# Side-chain replacements in a minibinder against a YgjP-like metallopeptidase domain

The binder covers a mostly helical surface of a YgjP-like metallopeptidase domain-containing protein from Alphaproteobacteria, where aromatic and aliphatic side chains lie among charged ones. All structures and binding effects described here come from computation rather than experiment.

Target sequence: MLDGWYREELRGAASALIERRQEQLGVHVQRFFTQRMKTKWGGSSPQRGTIRLNLELAKKDIECLDYVILHELAHFIAPDHSEGFIVLLDQHMPNWRQVKKHLNDLPLGEWPAQA

Starting binder, 64 residues: MSKRERIVLDFKVARAEIKFKEAQLLKKAEGEKDAKKILEEKAKEYRELAKETDKKLEKLAKEE

Backbone model:
Amino acid sequence: MLDGWYREELRGAASALIERRQEQLGVHVQRFFTQRMKTKWGGSSPQRGTIRLNLELAKKDIECLDYVILHELAHFIAPDHSEGFIVLLDQHMPNWRQVKKHLNDLPLGEWPAQA
Amino acid sequence: MSKRERIVLDFKVARAEIKFKEAQLLKKAEGEKDAKKILEEKAKEYRELAKETDKKLEKLAKEE
């Protein structure tokens, strides 16, 4: 029962963060998916207007979810990891490098140990 | 977007963040025998804060 509710809350948080971030960046997200992914935290298809978010983000601080969303939406504007992409991240999340480090401190597929 | 619309969006995001944290605390309480009660009480605090946020959103929706 909690796993179903927890997945719902991840989806709710993602929806709200996408709404805010797409407005900030001036892009439009048609649809997003939350699903287990083996090798990455997220993905995007700017042509289709879609974003995929790893269900494992439910285990992370919400700023990690926000970072992945921002990262994927930035691809709608700057499809490569060019200087333009980095400028967008710096502008909208100045601490993104530390958030990225925090996100990757616990590898995919592990539930965090009791703190 | 208008100032009003920005405020509504900020409350929607805050509400979502609060519910996300509540869910994480309840899941952690499931796996932590010694701290379970403390984690559940903290989760209840977030639940009550989410209810307050919902009231703000309802009020803003009515002020059309």

The binder lays its first helix across this surface. Its Leu9 and Val13 sit near target Arg20, its Phe20 lies among target Leu10, Ala13, Ala58 and Ile62, and its Ala23 and Leu26 meet target Trp5. Each candidate is made from the running best and compared with it. Replacements are always in the binder.

## 1. Ala23 to Pro and Ala43 to Lys

Replacing Ala23 with Pro and Ala43 with Lys reduces predicted binding. Pro23 keeps alanine's contacts with target Trp5 and Glu9 and adds Tyr6, while binder Phe20 gains target Leu65. Position 43, in the second helix, has no stable target contact either way. The added contacts do not explain the decline, and neither replacement can be blamed alone.

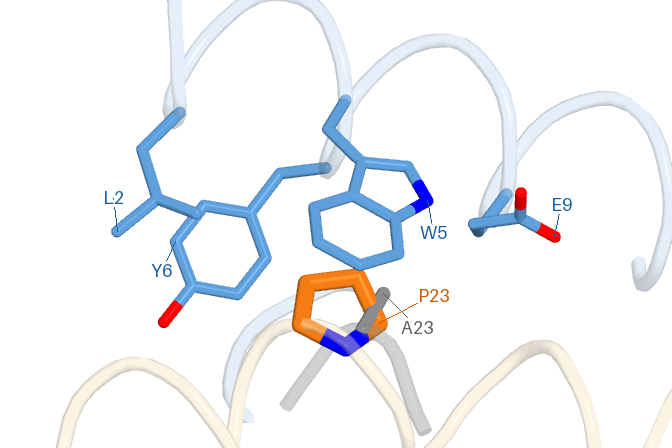
Ala23 to Pro beside target Leu2, Trp5, Tyr6 and Glu9, with the old side chain gray, the new one orange and the target's residues blue. Dashes in these pictures mark polar contacts in a single prediction; the discussion ignores those that don't recur across predictions.

## 2. Ala16 to Thr

With Ala16 changed to Thr, the candidate is expected to be a weaker binder. The alanine, in the first helix, only grazes target Gly12, Ala13 and Ala16, and the variant cannot be placed reliably. A branched side chain may fit poorly so close to the target's helix.

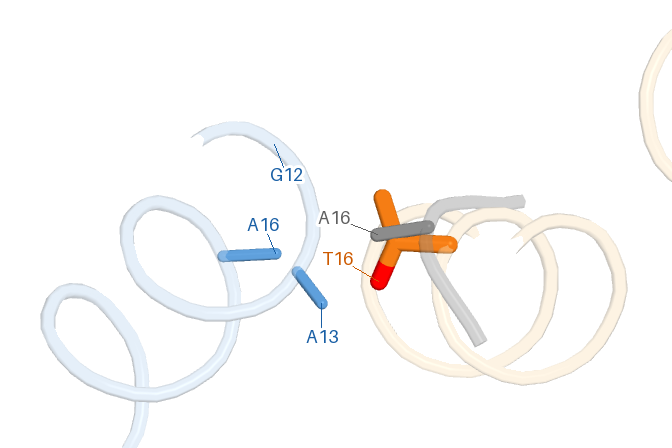
Ala16 to Thr, with target Gly12, Ala13 and Ala16.

## 3. Phe20 to Leu

Phe20 to Leu is predicted to destabilize the complex greatly. The phenyl ring sits against target Leu10, Ala13, Ala58 and Ile62, whereas the leucine variant has no dependable binding geometry. Leucine is also hydrophobic, so the pocket probably needs the ring's size and flat shape.

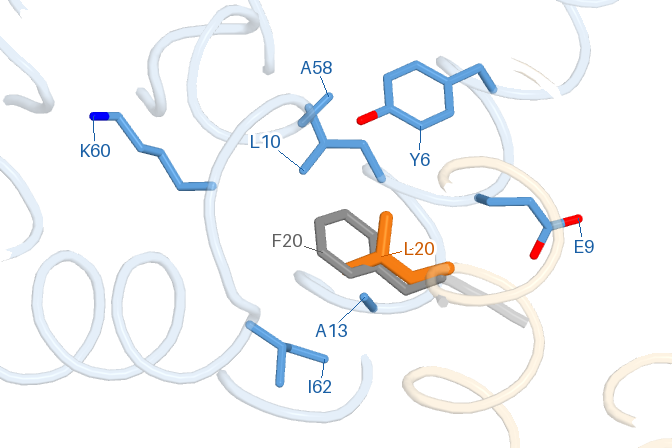
Phe20 to Leu, laid onto the earlier design's pose, with target Tyr6, Glu9, Leu10, Ala13, Ala58, Lys60 and Ile62.

## 4. Val13 to Leu

Changing Val13 to Leu is predicted to weaken binding. Leucine keeps valine's contacts with target Ala16 and Arg20 and reaches Leu17. Binder Leu9 gains target Ala16, and binder Arg6 and Arg15 form salt bridges with target Glu23 and Glu9, respectively. However, binder Ala23 leaves target Glu9, and binder Gln24 loses its hydrogen bond to the target's Ala58 backbone. The larger side chain may shift the helix, helping one end at the other's expense.

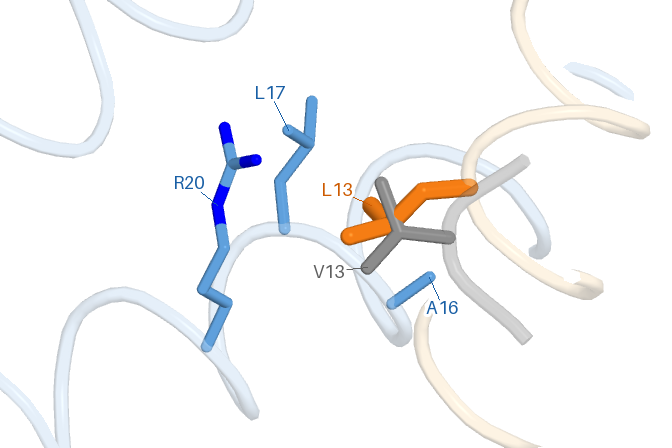
Val13 to Leu, with target Ala16, Leu17 and Arg20.

## 5. Phe20 to Met

Predicted binding is reduced when Phe20 becomes Met. Methionine retains target Ala13 and Ile62 and touches Glu9, but gives up Leu10 and Ala58. Elsewhere, binder Val13 gains target Leu17, and binder Ala23 trades its contact with target Glu9 for a backbone hydrogen bond to Tyr6. A slender, flexible chain seems to fill the pocket less well than the ring.

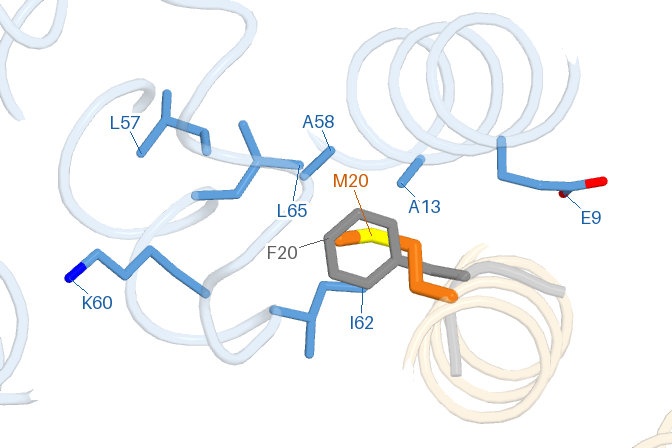
Phe20 to Met, with target Glu9, Ala13, Leu57, Ala58, Lys60, Ile62 and Leu65.

## 6. Glu30 to Lys

Glu30 to Lys yields what is expected to be a weaker binder. The glutamate, in the loop after the first helix, just brushes target Leu2, and lysine makes no lasting contact. So small a change in contact explains little, though the charge reversal may matter.

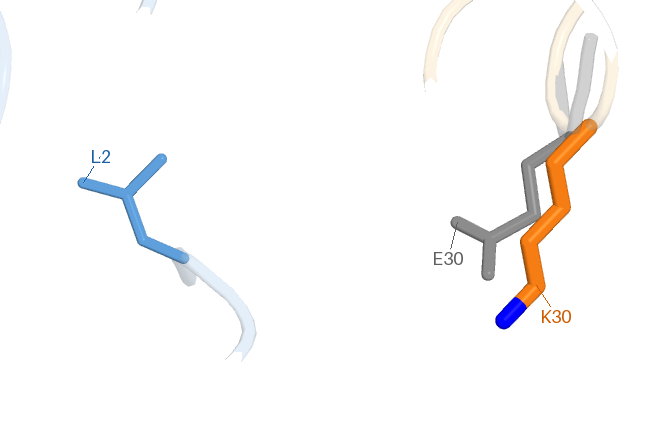
Glu30 to Lys, with target Leu2.

## 7. Glu17 to Ile and Ala23 to Pro

Together, Glu17 to Ile and Ala23 to Pro are predicted to stabilize the complex. Position 17 rests on target Ile62 before and after, but now offers a hydrophobic partner in place of a charged one. Pro23 again adds target Tyr6 to Trp5 and Glu9, and binder Arg6 gains a salt bridge with target Glu23. Proline has now appeared in both an unfavorable and a favorable pair, and neither replacement is tested alone, so the credit cannot be divided. Both are carried into the new running best.

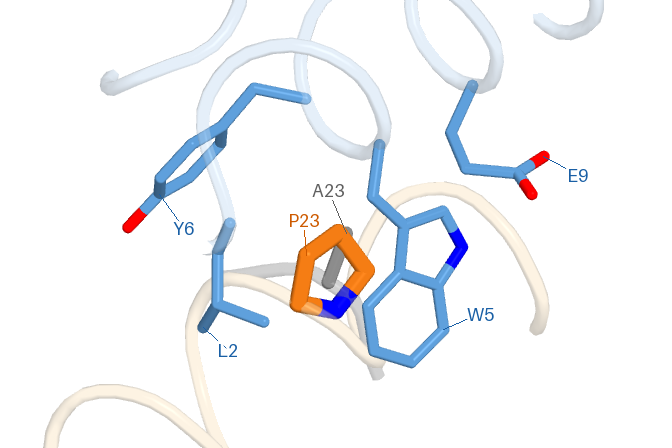
Ala23 to Pro, with target Leu2, Trp5, Tyr6 and Glu9.

## 8. Lys19 to Arg

Lys19 to Arg improves predicted binding and is kept. In this comparison both side chains only skim target Glu9 from the first helix, so the contacts do not account for the gain. Arginine's broad guanidinium group may be better suited to pairing with that carboxylate.

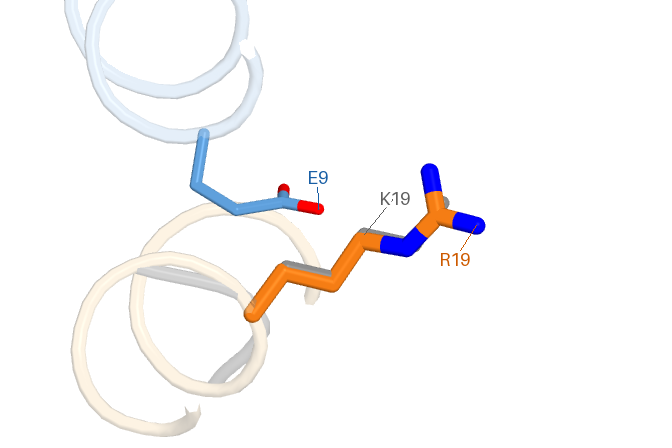
Lys19 to Arg, with target Glu9.

## 9. Phe20 to Met

Made on the updated running best, Phe20 to Met is predicted to weaken binding sharply. The ring's contacts with target Leu10, Ala13, Ala58 and Ile62 give way to a complex that cannot be modelled with confidence. The penalty exceeds that in candidate 5, suggesting that the intervening replacements do not relieve the dependence on phenylalanine.

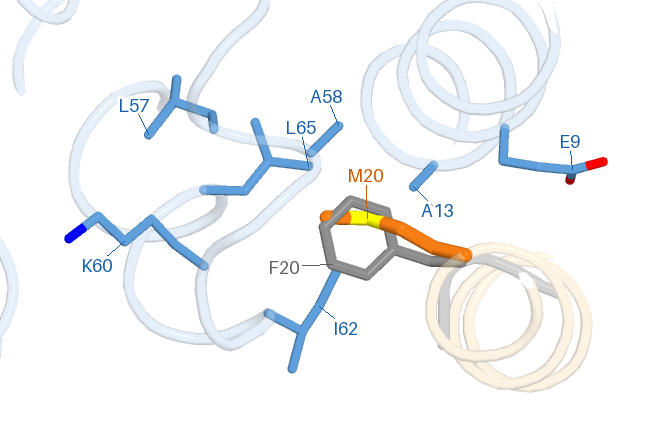
Phe20 to Met, with target Glu9, Ala13, Leu57, Ala58, Lys60, Ile62 and Leu65.

## 10. Lys27 to Asp

The candidate carrying Lys27 to Asp is expected to be a stronger binder, and it becomes the running best. Both residues lie late in the first helix against target Leu2 and Tyr6, but aspartate also forms a hydrogen bond with Tyr6. A carboxylate is a good acceptor for a tyrosine hydroxyl, which plausibly explains the gain.

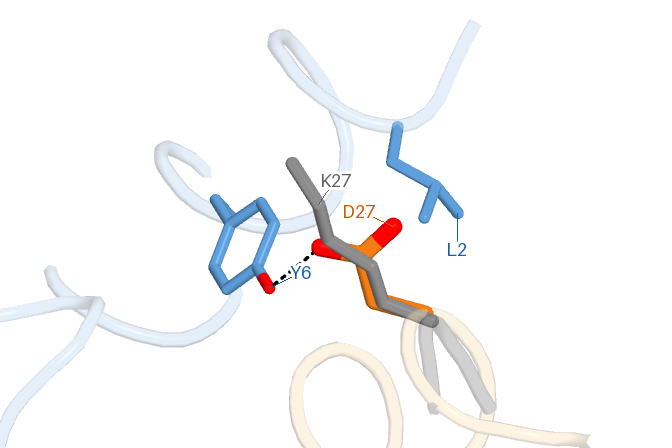
Lys27 to Asp, with target Leu2 and Tyr6.

## 11. Asp10 to His and Leu26 to Met

Combining Asp10 to His with Leu26 to Met greatly reduces predicted binding. Asp10, in the first helix, forms a salt bridge with target Arg20, while histidine holds no consistent contact. Position 26 stays on target Trp5. The lost charge pair is the more visible cause, but a contribution from methionine cannot be excluded.

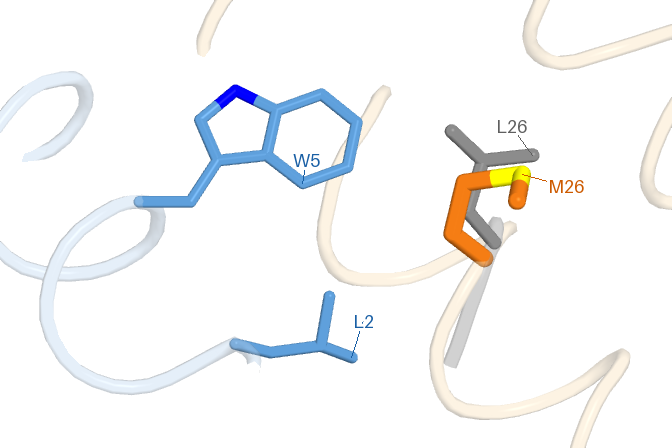
Leu26 to Met, with target Leu2 and Trp5.

## 12. Phe20 to Tyr

Phe20 to Tyr is predicted to destabilize the complex severely. Tyrosine keeps all of the ring's contacts, which now include target Leu65, and adds hydrogen bonds to the backbone of target Leu57 and Lys60. Binder Gln24, however, loses contact with target Lys59. The contacts alone do not explain so large a decline. The hydroxyl may crowd the pocket, or cost more to bury than its hydrogen bonds repay.

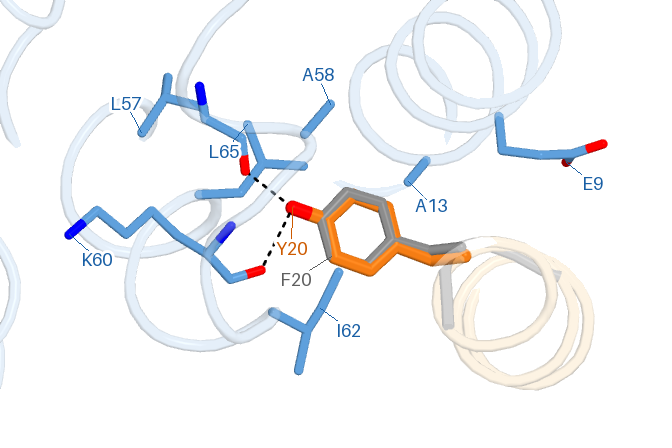
Phe20 to Tyr, with target Glu9, Ala13, Leu57, Ala58, Lys60, Ile62 and Leu65.

## 13. Asp27 to Glu

Predicted binding is essentially unchanged by Asp27 to Glu, and the running best retains aspartate. Glutamate preserves the contacts with target Leu2 and Tyr6, including the hydrogen bond to Tyr6. The carboxylate appears to matter more than the length of the chain carrying it.

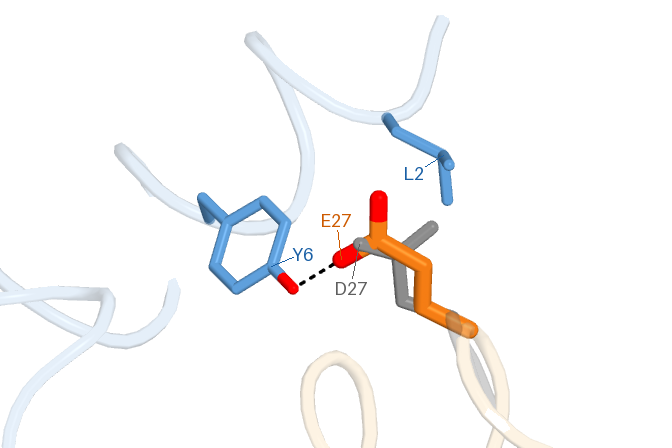
Asp27 to Glu, with target Leu2 and Tyr6.

## 14. Met1 to Gln

Replacing Met1 with Gln is predicted to weaken binding. Methionine, at the binder's N-terminus, leans on target Glu23, whereas glutamine finds no steady partner. The less polar side chain may help secure this edge of the interface.

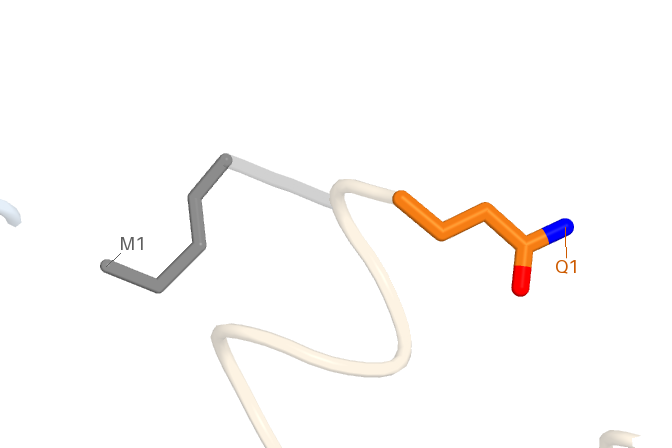
Met1 to Gln, with the old binder laid onto the new pose and no target residue close enough to be drawn.

## 15. Phe20 to Lys

With Phe20 changed to Lys, the candidate is expected to be a much weaker binder. No reliable arrangement replaces the ring's packing among target Leu10, Ala13, Ala58, Ile62 and Leu65. Lysine lacks the ring's shape and would bring a charge into a nonpolar pocket, both likely penalties.

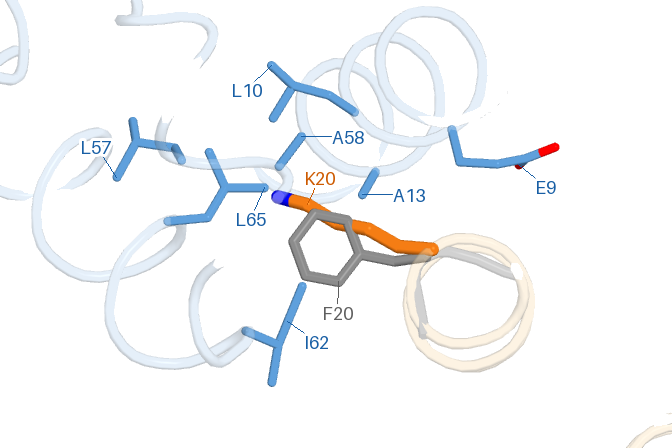
Phe20 to Lys, laid onto the earlier design's pose, with target Glu9, Leu10, Ala13, Leu57, Ala58, Ile62 and Leu65.

## 16. Lys12 to Phe

Lys12 to Phe causes a large reduction in predicted binding. The lysine, in the first helix, makes only glancing contact with target Ala16 and Glu19, and the variant's placement is uncertain. Those light contacts do not explain the size of the effect, although a positive charge near target Glu19 may be useful.

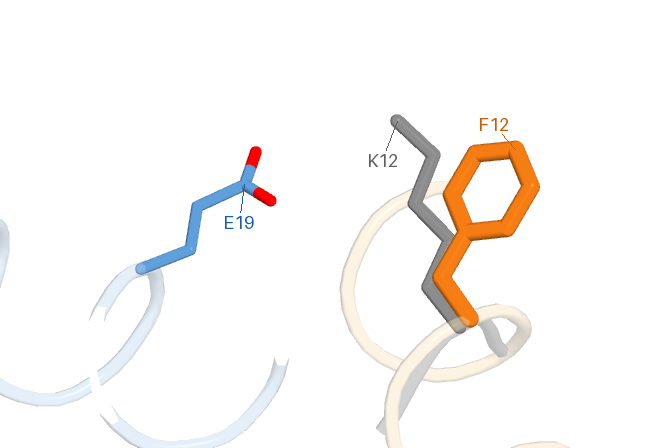
Lys12 to Phe, laid onto the earlier design's pose, with target Glu19.

## 17. Lys12 to Asn and Leu26 to Lys

Lys12 to Asn, paired with Leu26 to Lys, is predicted to weaken binding greatly. Asn12 still grazes target Ala16 but no longer reaches Glu19. Lys26 remains on target Trp5, putting a charged side chain where a hydrophobic one lay. Losing the charge at position 12 would fit candidate 16 as well, but either replacement could be responsible.

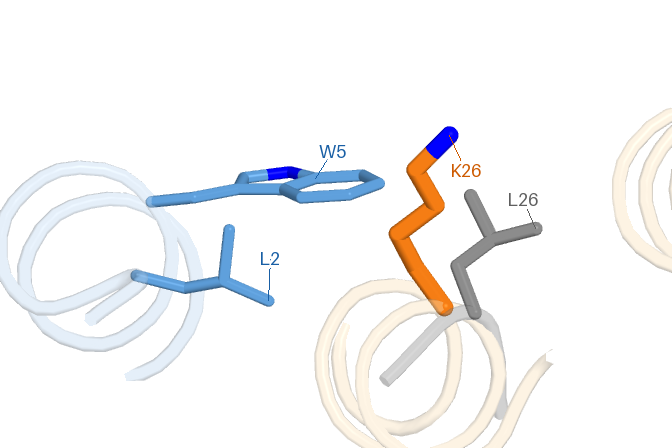
Leu26 to Lys, with target Leu2 and Trp5.

## The final design and what the target favors

The overall best is candidate 10, which carries Glu17 to Ile, Lys19 to Arg, Ala23 to Pro and Lys27 to Asp. It is expected to be a much stronger binder than the starting design, and its interface is modelled with confidence.

Final binder: MSKRERIVLDFKVARAIIRFKEPQLLDKAEGEKDAKKILEEKAKEYRELAKETDKKLEKLAKEE

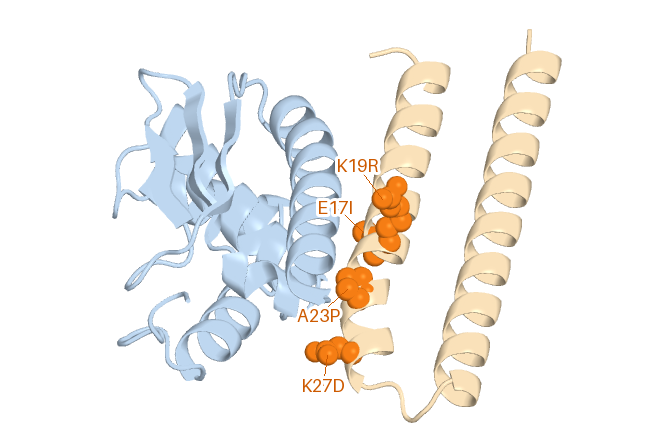
The whole final complex, with the target pale blue, the binder pale orange and the side chains that differ from the start as orange spheres.

The predictions most clearly favor phenylalanine at binder position 20, in the pocket formed by target Leu10, Ala13, Ala58, Ile62 and Leu65. Leucine, methionine, tyrosine and lysine all fare worse there. Along the same helical face, they favor compact side chains: Val13 over leucine and Ala16 over threonine. Binder Ile17 on target Ile62 and binder Pro23 on target Trp5, Tyr6 and Glu9 are supported as a pair. Binder Leu26 covers target Trp5, although its replacements are never tested alone.

Around this core, the predictions favor matched polar groups. A carboxylate at binder position 27, from aspartate or glutamate, hydrogen-bonds to target Tyr6. In the final model, binder Asp10, Arg19 and Lys21 form salt bridges with target Arg20, Glu9 and Asp61, respectively, and binder Gln24 hydrogen-bonds to the backbone of target Ala58 and Lys60.

The predictions argue against altering the ring at position 20, enlarging the small residues near it, or casually replacing binder Met1, Lys12 and Glu30, which matter more than their modest contacts suggest. They also caution against trading existing interactions for new ones, since several candidates gain contacts and are still predicted to bind more weakly.